Binder variants against a bacterial cyclophilin-like domain

The target is a cyclophilin-like domain-containing protein from bacteria.

Target sequence: MKIQLSAGQTVLTATLLDNPTSRDFMALLPLTLTLKDYARTEKISDPPRKLSTEGAPPGSNASAGDITLYAPWGNLAIFYKDFGYASGLIPLGRIDSGVDMLAHLEGDVTFERIED

Starting binder sequence: MKIPLEVVDKNGEIYEAEVEISDEEIKEIEKKEDPLFALHDFMYKLLEENGGKLKVKALNDNGEEEIVELVKGKVKFRADKPKDGNLKIQILIQ

Predicted structure:
Amino acid sequence: MKIQLSAGQTVLTATLLDNPTSRDFMALLPLTLTLKDYARTEKISDPPRKLSTEGAPPGSNASAGDITLYAPWGNLAIFYKDFGYASGLIPLGRIDSGVDMLAHLEGDVTFERIED
Amino acid sequence: MKIPLEVVDKNGEIYEAEVEISDEEIKEIEKKEDPLFALHDFMYKLLEENGGKLKVKALNDNGEEEIVELVKGKVKFRADKPKDGNLKIQILIQ
Repeated sequence: MKIQLSAGQTVLTATLLDNPTSRDFMALLPLTLTLKDYARTEKISDPPRKLSTEGAPPGSNASAGDITLYAPWGNLAIFYKDFGYASGLIPLGRIDSGVDMLAHLEGDVTFERIED
Repeated sequence: MKIPLEVVDKNGEIYEAEVEISDEEIKEIEKKEDPLFALHDFMYKLLEENGGKLKVKALNDNGEEEIVELVKGKVKFRADKPKDGNLKIQILIQ
């Protein structure tokens, strides 16, 4: 299932996994979130409501391009550098291409469903 | 044992610090079903045991020492295992 992230002239596409958390995120779209940099590794933002953690693994690894929810903080985390493992990290999907442009995105980003 | 801290303040500034955790406490954390989550919980407990405020000596991006204050209700902790590194604790100040 495909989504688009857009900010000004920058447009990225991503492919979401099919799990309860990713479906719950999809239900919020179209959605504009303010992305903030965290630790020069990821962009974070709080969704407008809590996302489901039903059936989530105890944790996961994340690499550059991964779209995740960090359940203990409740935030969306989109990695633009390789990270590692954290308990409570739930995979949602991946950026298809242009991951290096994520590092330079700040401010409002609009997430929308797109057709495959 | 000295555990690295990486602190991001509300302005996005990054600091590096350390916390000392006794060998006994590390052993208890390692016995848990999820040691990373246990370390995360330990940090919240440590903050509470110190009256809800901790001051840590930290290095900013310029290598200058600053005192960073961690306040109950205004910080979040994440314990993680970097791919190429040792355990560390990430801290978000809000």

Every structure and outcome here reflects a computed prediction of the interface, and none is a laboratory measurement.

1. Problem: The model cannot place the starting binder on the target with confidence, so its strand residues P82 and I91 have no reliable contacts. What do the mutations P82T and I91A do? Solution: The predicted effect is positive, and this variant becomes the incumbent, the best design so far and the basis for further mutations. T82 only grazes target G84, and A91 target Y38. Such light contacts explain little, but removing a proline may regularize the strand, and alanine may allow a closer approach.

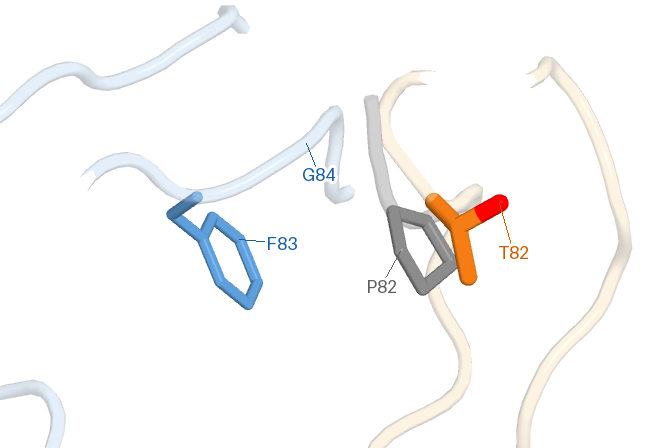
Binder mutation P82T is shown with target F83 and G84, with the old side chain gray, the new one orange and the target's residues blue. The close-ups each come from a single predicted structure, whose polar contacts are dashed; the text counts only contacts that most of the models share.

2. Problem: Binder loop residue D61 forms a salt bridge with target R40, while strand residue D80 lies against target F83 and A86. How do D61E and D80M fare? Solution: The modelled interaction gets much stronger, making this the new incumbent. E61 keeps the bridge, M80 rests on target F83, and binder A91 gains a backbone hydrogen bond to target Y38. Methionine probably suits an aromatic neighbour better than a carboxylate does, though glutamate's longer reach may also contribute.

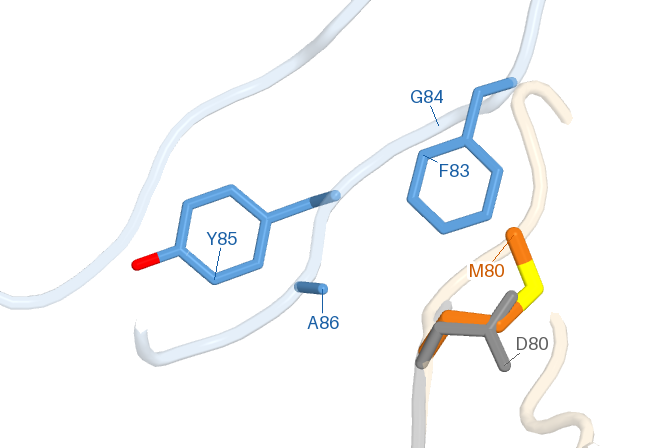
Binder mutation D80M is shown with target F83, G84, Y85 and A86.

3. Problem: Binder K81 shares a backbone-to-backbone hydrogen bond with target Y85, and Q90, on the next strand, leans on target Y38. What follows from K81E and Q90I? Solution: The variant is far less likely to bind, by the model, and the incumbent stays. Both new residues keep those contacts, but binder A91 loses its hydrogen bond to target Y38. Branched isoleucine may disturb the adjacent backbone, or the charge reversal at 81 may be unfavorable.

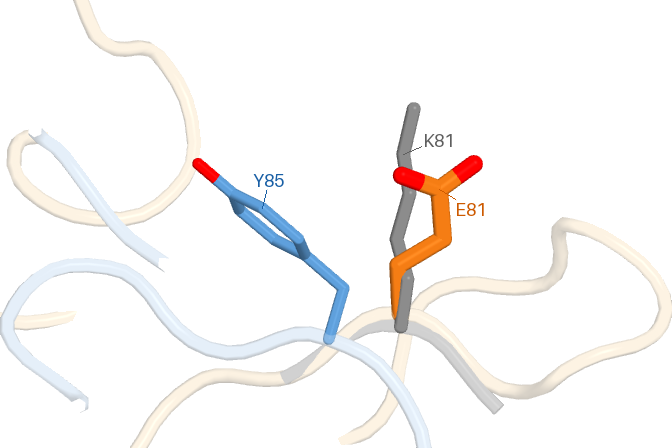
Binder mutation K81E is shown with target Y85.

4. Problem: Binder E61 pairs with target R40. Strand residue R78 forms a salt bridge with target E42 and lies among target Y70, W73 and F83. What is the effect of E61D with R78E? Solution: The predicted effect is strongly negative, so neither mutation is kept. The model no longer settles on a placement for the binder. A likely cause is that glutamate puts a negative charge near target E42, although the shorter acid at 61 may add to the cost.

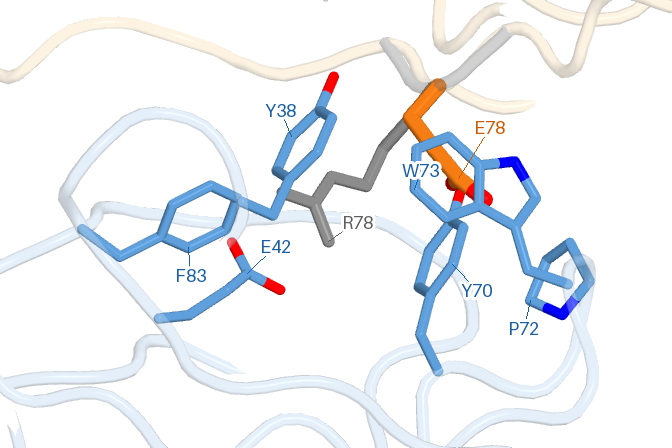
Binder mutation R78E is overlaid on the incumbent's pose, with target E42, Y70, W73 and F83.

5. Problem: Binder helix residue F37 sits against target P72 and S87, and strand residue F77 makes a backbone hydrogen bond to target W73. What happens with F37L and F77L? Solution: Predicted binding is essentially unchanged, and the incumbent remains. L37 just brushes target S87, L77 keeps its bond, and binder K76 gains a hydrogen bond to the backbone of target W73. Neither ring appears essential when a nonpolar side chain replaces it.

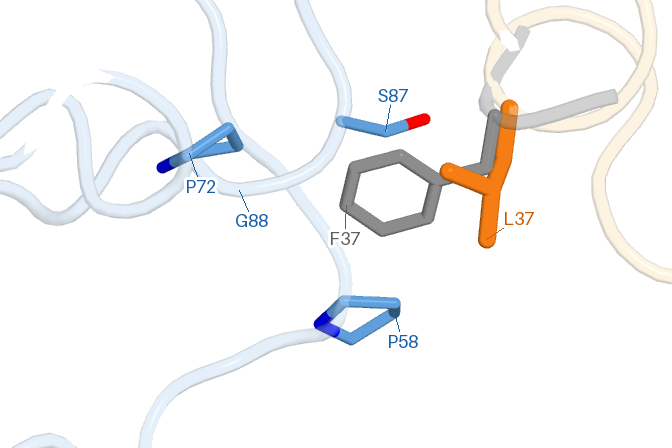
Binder mutation F37L is shown with target P58, P72, S87 and G88.

6. Problem: Binder strand residue I14 touches target A39 and R40, while helix residue L36 touches target Y85. How does a variant with I14Q and L36Y compare? Solution: The pair is predicted to diminish binding and is dropped. Q14 reaches target A39 but no longer R40, and Y36 still meets target Y85. Polar glutamine may cover the target loop less well than isoleucine, or tyrosine may fit awkwardly at 36.

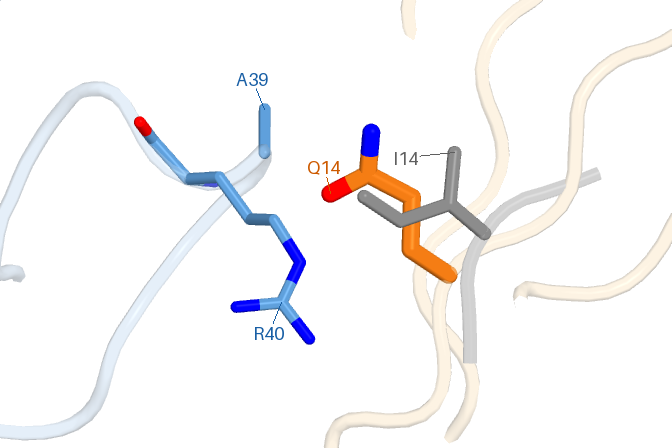
Binder mutation I14Q is shown with target A39 and R40.

7. Problem: E6, on the binder's first strand, lightly contacts target Y38 and A39, and K81 pairs its backbone with that of target Y85. What do E6L and K81R bring? Solution: They are predicted to boost binding, and both join the incumbent. Contacts at the mutated positions stay the same, while binder L36 gains target A86 and binder K83 stops packing against target D82. The cause is unclear, though removing a charge beside target Y38 and A39 might lower the cost of shedding water.

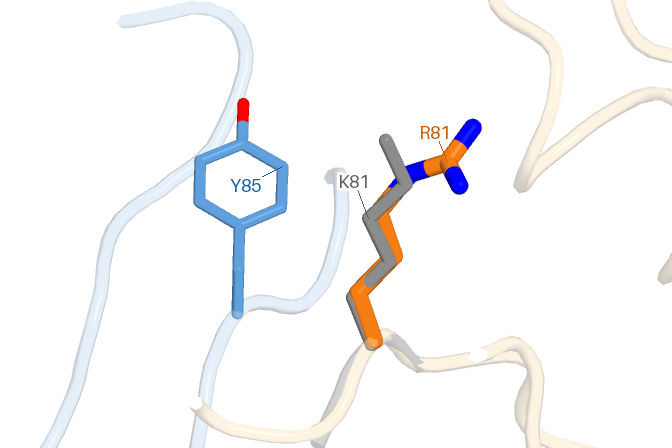
Binder mutation K81R is shown with target Y85.

8. Problem: Binder L6 skims target Y38 and A39, and F37 rests on target P72 and S87. What results from L6Y and F37Q? Solution: The modelled interaction gets much weaker, and the incumbent holds. Y6 only grazes target Y38, and Q37 target S87. Leucine at 37 gave up the same packing without evident harm in variant 5, so glutamine's polarity or tyrosine's bulk at 6 is the likelier cause.

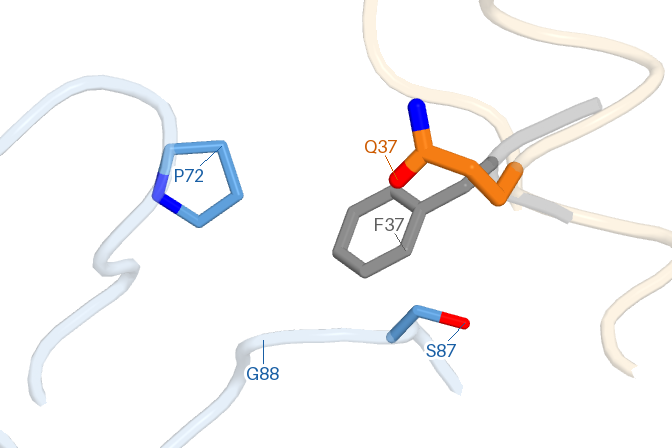
Binder mutation F37Q is shown with target P72, S87 and G88.

9. Problem: Binder I14 covers target A39 and R40, and R78 bridges to target E42 amid target Y70, W73 and F83. How do I14E and R78M fare? Solution: By the model, this variant is much less likely to bind, and it is set aside. M78 keeps the aromatic contacts without the salt bridge. E14 retains its packing, pairs with target R40 and hydrogen-bonds to the backbone of target A39, but lies near negatively charged target D37. Binder V8 also loses target A39. The missing bridge and the repulsion plausibly outweigh the new bonds.

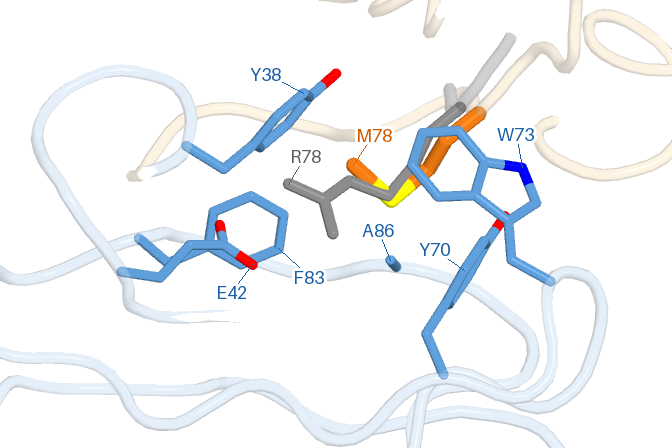
Binder mutation R78M is shown with target E42, Y70, W73 and F83.

10. Problem: Binder R78 pairs with target E42 beside the aromatic cluster, and the backbone of A91 bonds to target Y38. What do R78W and A91V do? Solution: The predicted effect is large and negative, leaving the incumbent in place. W78 contacts target Y70, W73, F79, F83, A86 and L89, and V91 keeps the backbone bond. Broader packing apparently cannot replace the charge pair, though valine's extra bulk may share the blame.

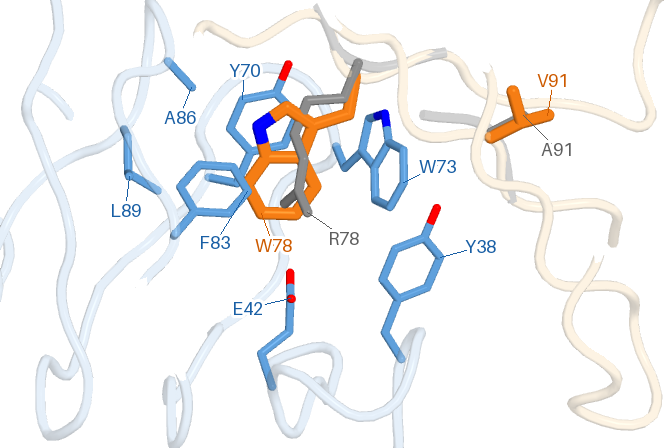
Binder mutations R78W and A91V are shown with target Y38, E42, Y70, W73 and F83.

11. Problem: Binder R78 has its bridge to target E42, and R81 its backbone bond with target Y85. What if R78W comes with R81W instead? Solution: This combination is predicted to diminish binding sharply and is not retained. W78 lies against target Y38, Y70, W73, F83 and A86, while W81 keeps the backbone bond and adds packing on target Y85. Every replacement of R78 has accompanied a large drop, which suggests that its positive charge matters.

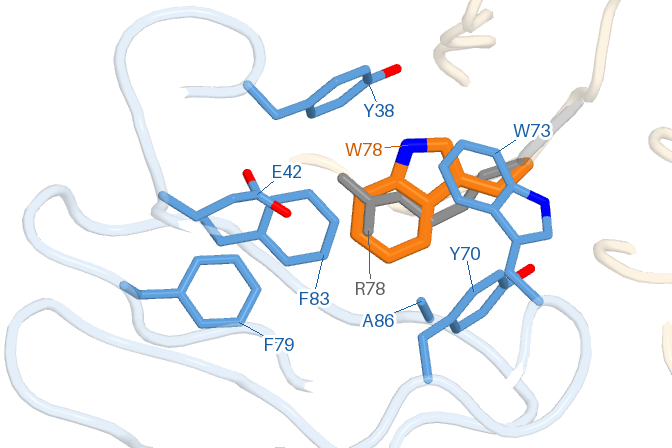
Binder mutation R78W is shown with target Y38, E42, Y70, W73, F79 and F83.

12. Problem: Binder M80 lies on target F83, and Q90 on target Y38. What comes of M80F and Q90H? Solution: The modelled interaction gets weaker, so the incumbent stays. F80 touches target F83 and A86, H90 remains on target Y38, and binder K83 gains a hydrogen bond to target S63. These contacts do not account for the decline, and either mutation could be responsible.

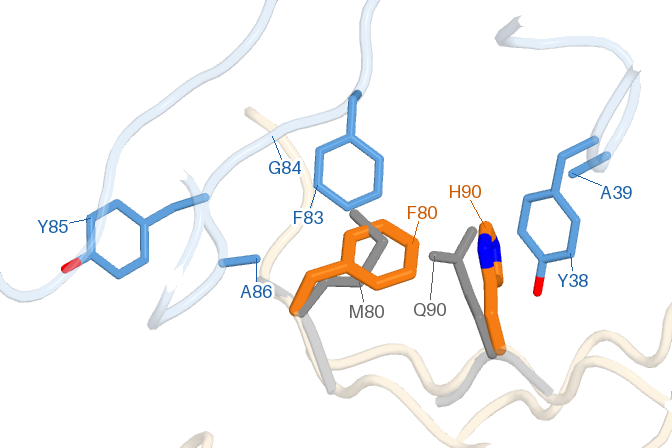
Binder mutations M80F and Q90H are shown with target Y38, A39, F83 and A86.

13. Problem: Binder E61 forms a salt bridge with target R40, and M80 contacts target F83. How do E61D and M80I compare? Solution: The variant is less likely to bind, by the model, and is discarded. D61 still pairs with target R40, and I80 still meets target F83, so any explanation is tentative. The shorter acid may bridge with poorer geometry, or branched isoleucine may adapt less well to the ring.

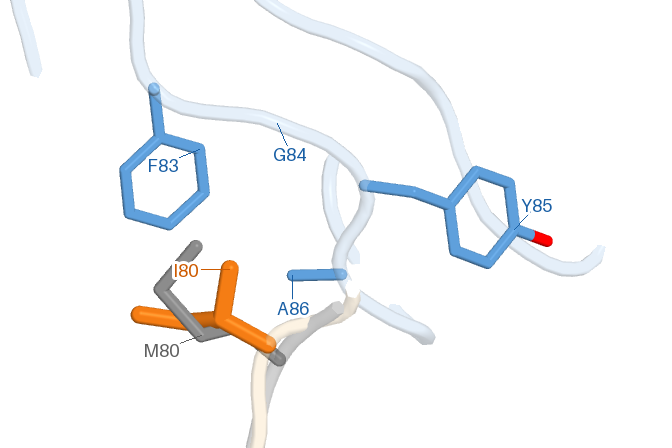
Binder mutation M80I is shown with target F83, G84, Y85 and A86.

14. Problem: Binder M80 rests on target F83, and L92, on the last strand, touches target Y38 and W73. What is the effect of M80F with L92M? Solution: The predicted effect is about neutral, and the incumbent is unchanged. F80 adds target A86, and M92 keeps both aromatic partners. Binder K83 trades its salt bridge with target D82 for packing there and a hydrogen bond to target S63, while binder L36 loses target A86. Phenylalanine seems tolerable at 80, which points toward Q90H as the liability in variant 12.

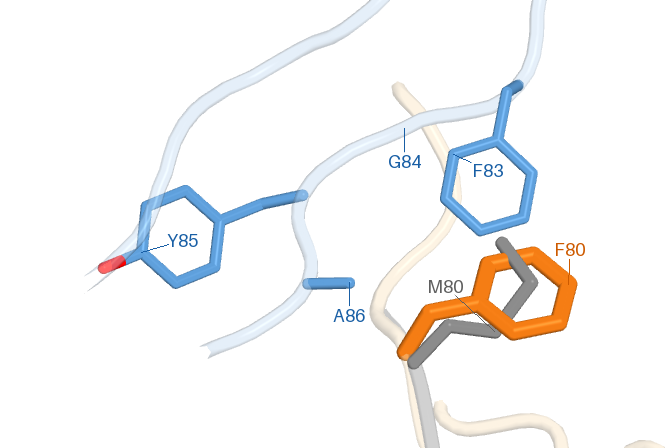
Binder mutation M80F is shown with target F83, G84, Y85 and A86.

15. Problem: Binder F37 meets target P72 and S87, and L92 meets target Y38 and W73. What happens with F37Y and L92M? Solution: The model finds this variant about as likely to bind as the incumbent, which stays. Both residues preserve their packing, and Y37 adds a hydrogen bond to the backbone of target G88. That bond may merely replace one with water, for little net gain.

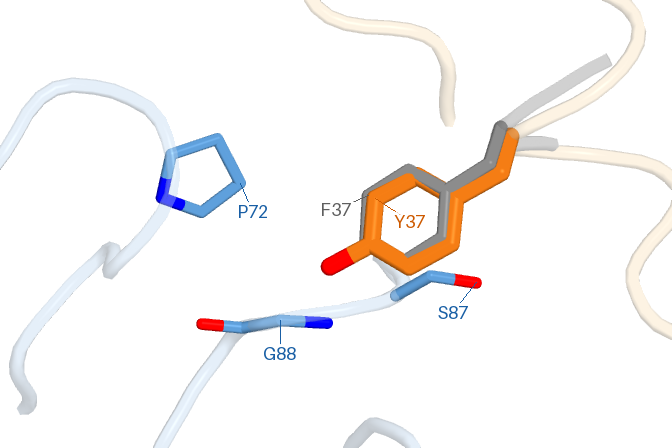
Binder mutation F37Y is shown with target P72, S87 and G88.

16. Problem: On the binder's first two strands, V8 contacts target Y38 and A39, and I14 contacts target A39 and R40. What do V8L and I14W do? Solution: They are predicted to diminish binding greatly, and neither is carried forward. L8 keeps target Y38 but loses A39, while W14 touches the same residues as isoleucine. Larger side chains may crowd this stretch of the target, though their separate effects are unknown.

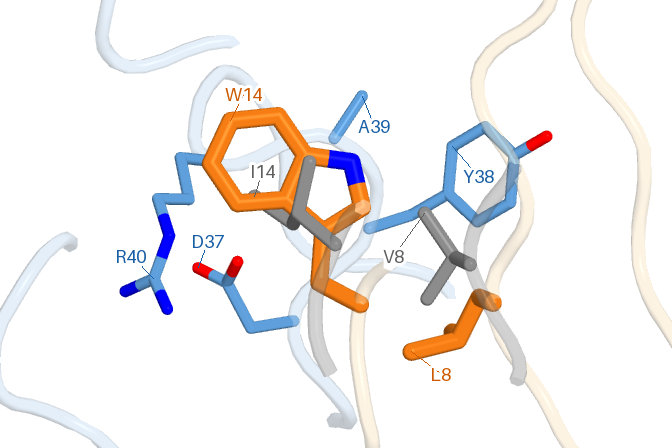
Binder mutations I14W and V8L are shown with target D37, Y38, A39 and R40.

17. Problem: Binder V8 sits against target Y38 and A39, and the backbone of F77 bonds to target W73. How do V8R and F77M fare? Solution: The modelled interaction gets far weaker, and the incumbent stands. R8 touches target D37 and Y38 and hydrogen-bonds to the D37 backbone, but both it and binder I14 lose target A39. M77 keeps its bond. Since position 77 tolerated leucine, the long, charged arginine is the more probable cause.

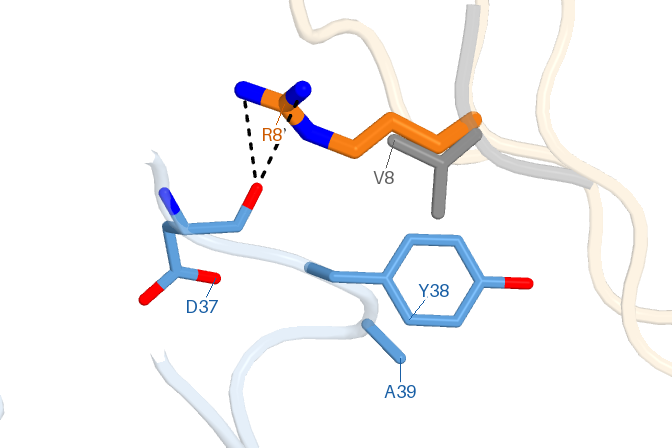
Binder mutation V8R is shown with target D37, Y38 and A39.

18. Problem: Binder loop residue D34 hydrogen-bonds to target S87, and strand residue K76 lies along target W73. What follows from D34Q and K76L? Solution: Predicted binding hardly moves, and the incumbent is kept. Q34 loses the hydrogen bond and only brushes target P58 and S87, while L76 stays on target W73. The bond may be worth little, and leucine can probably stand in for lysine's hydrocarbon stem.

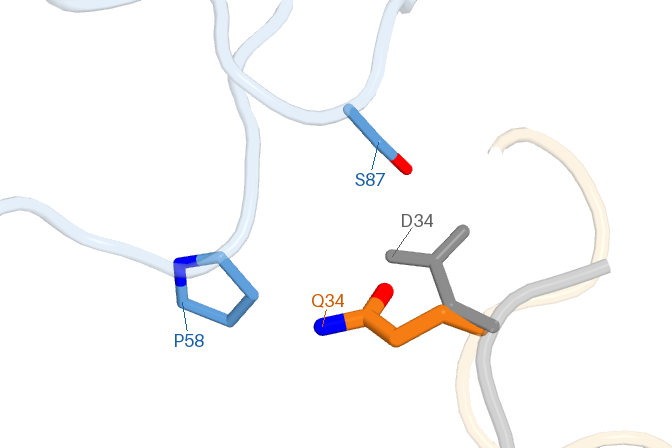
Binder mutation D34Q is shown with target P58 and S87.

The best design overall is variant 7, which carries E6L, D61E, D80M, K81R, P82T and I91A. By the model, it is far more likely to bind than the start, and its interface is predicted with confidence.

Final binder sequence: MKIPLLVVDKNGEIYEAEVEISDEEIKEIEKKEDPLFALHDFMYKLLEENGGKLKVKALNENGEEEIVELVKGKVKFRAMRTKDGNLKIQALIQ

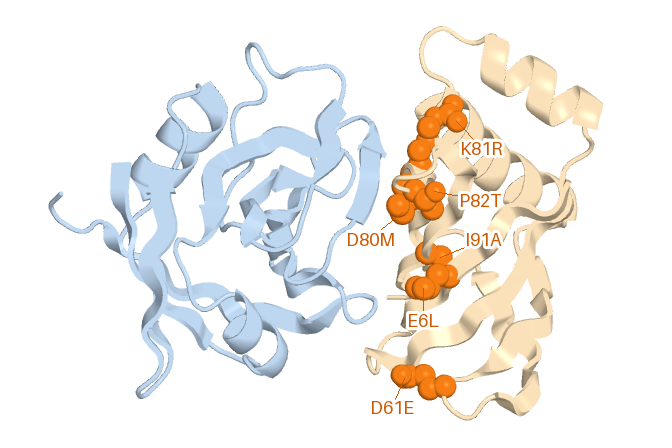
The whole final complex is shown with the target pale blue, the binder pale orange and the side chains that differ from the start as orange spheres.

Against this target, the predictions most consistently favor arginine at binder position 78, where it pairs with target E42 and lies among target Y70, W73 and F83. They also favor glutamate at 61 facing target R40, methionine or phenylalanine at 80 on target F83, and leucine or methionine at 92 against target Y38 and W73. Compact, nonpolar V8 and I14 cover target Y38 to R40, with binder L6 and Q90 also beside Y38 and binder L36 on target Y85 and A86.

Backbone hydrogen bonds join binder positions 77, 81 and 91 to target W73, Y85 and Y38, respectively, and the favored design has arginine at 81 and a small alanine at 91. Binder position 37 accepts phenylalanine, tyrosine or leucine, and positions 34, 76 and 77 also show some latitude.

Because the mutations came in pairs, these single-position preferences are inferences. The predictions argue against removing the binder's positive charge at 78, placing acids at 80 or 81, replacing glutamine at 90, or putting bulky or polar side chains at 8 and 14, even when the change adds contacts.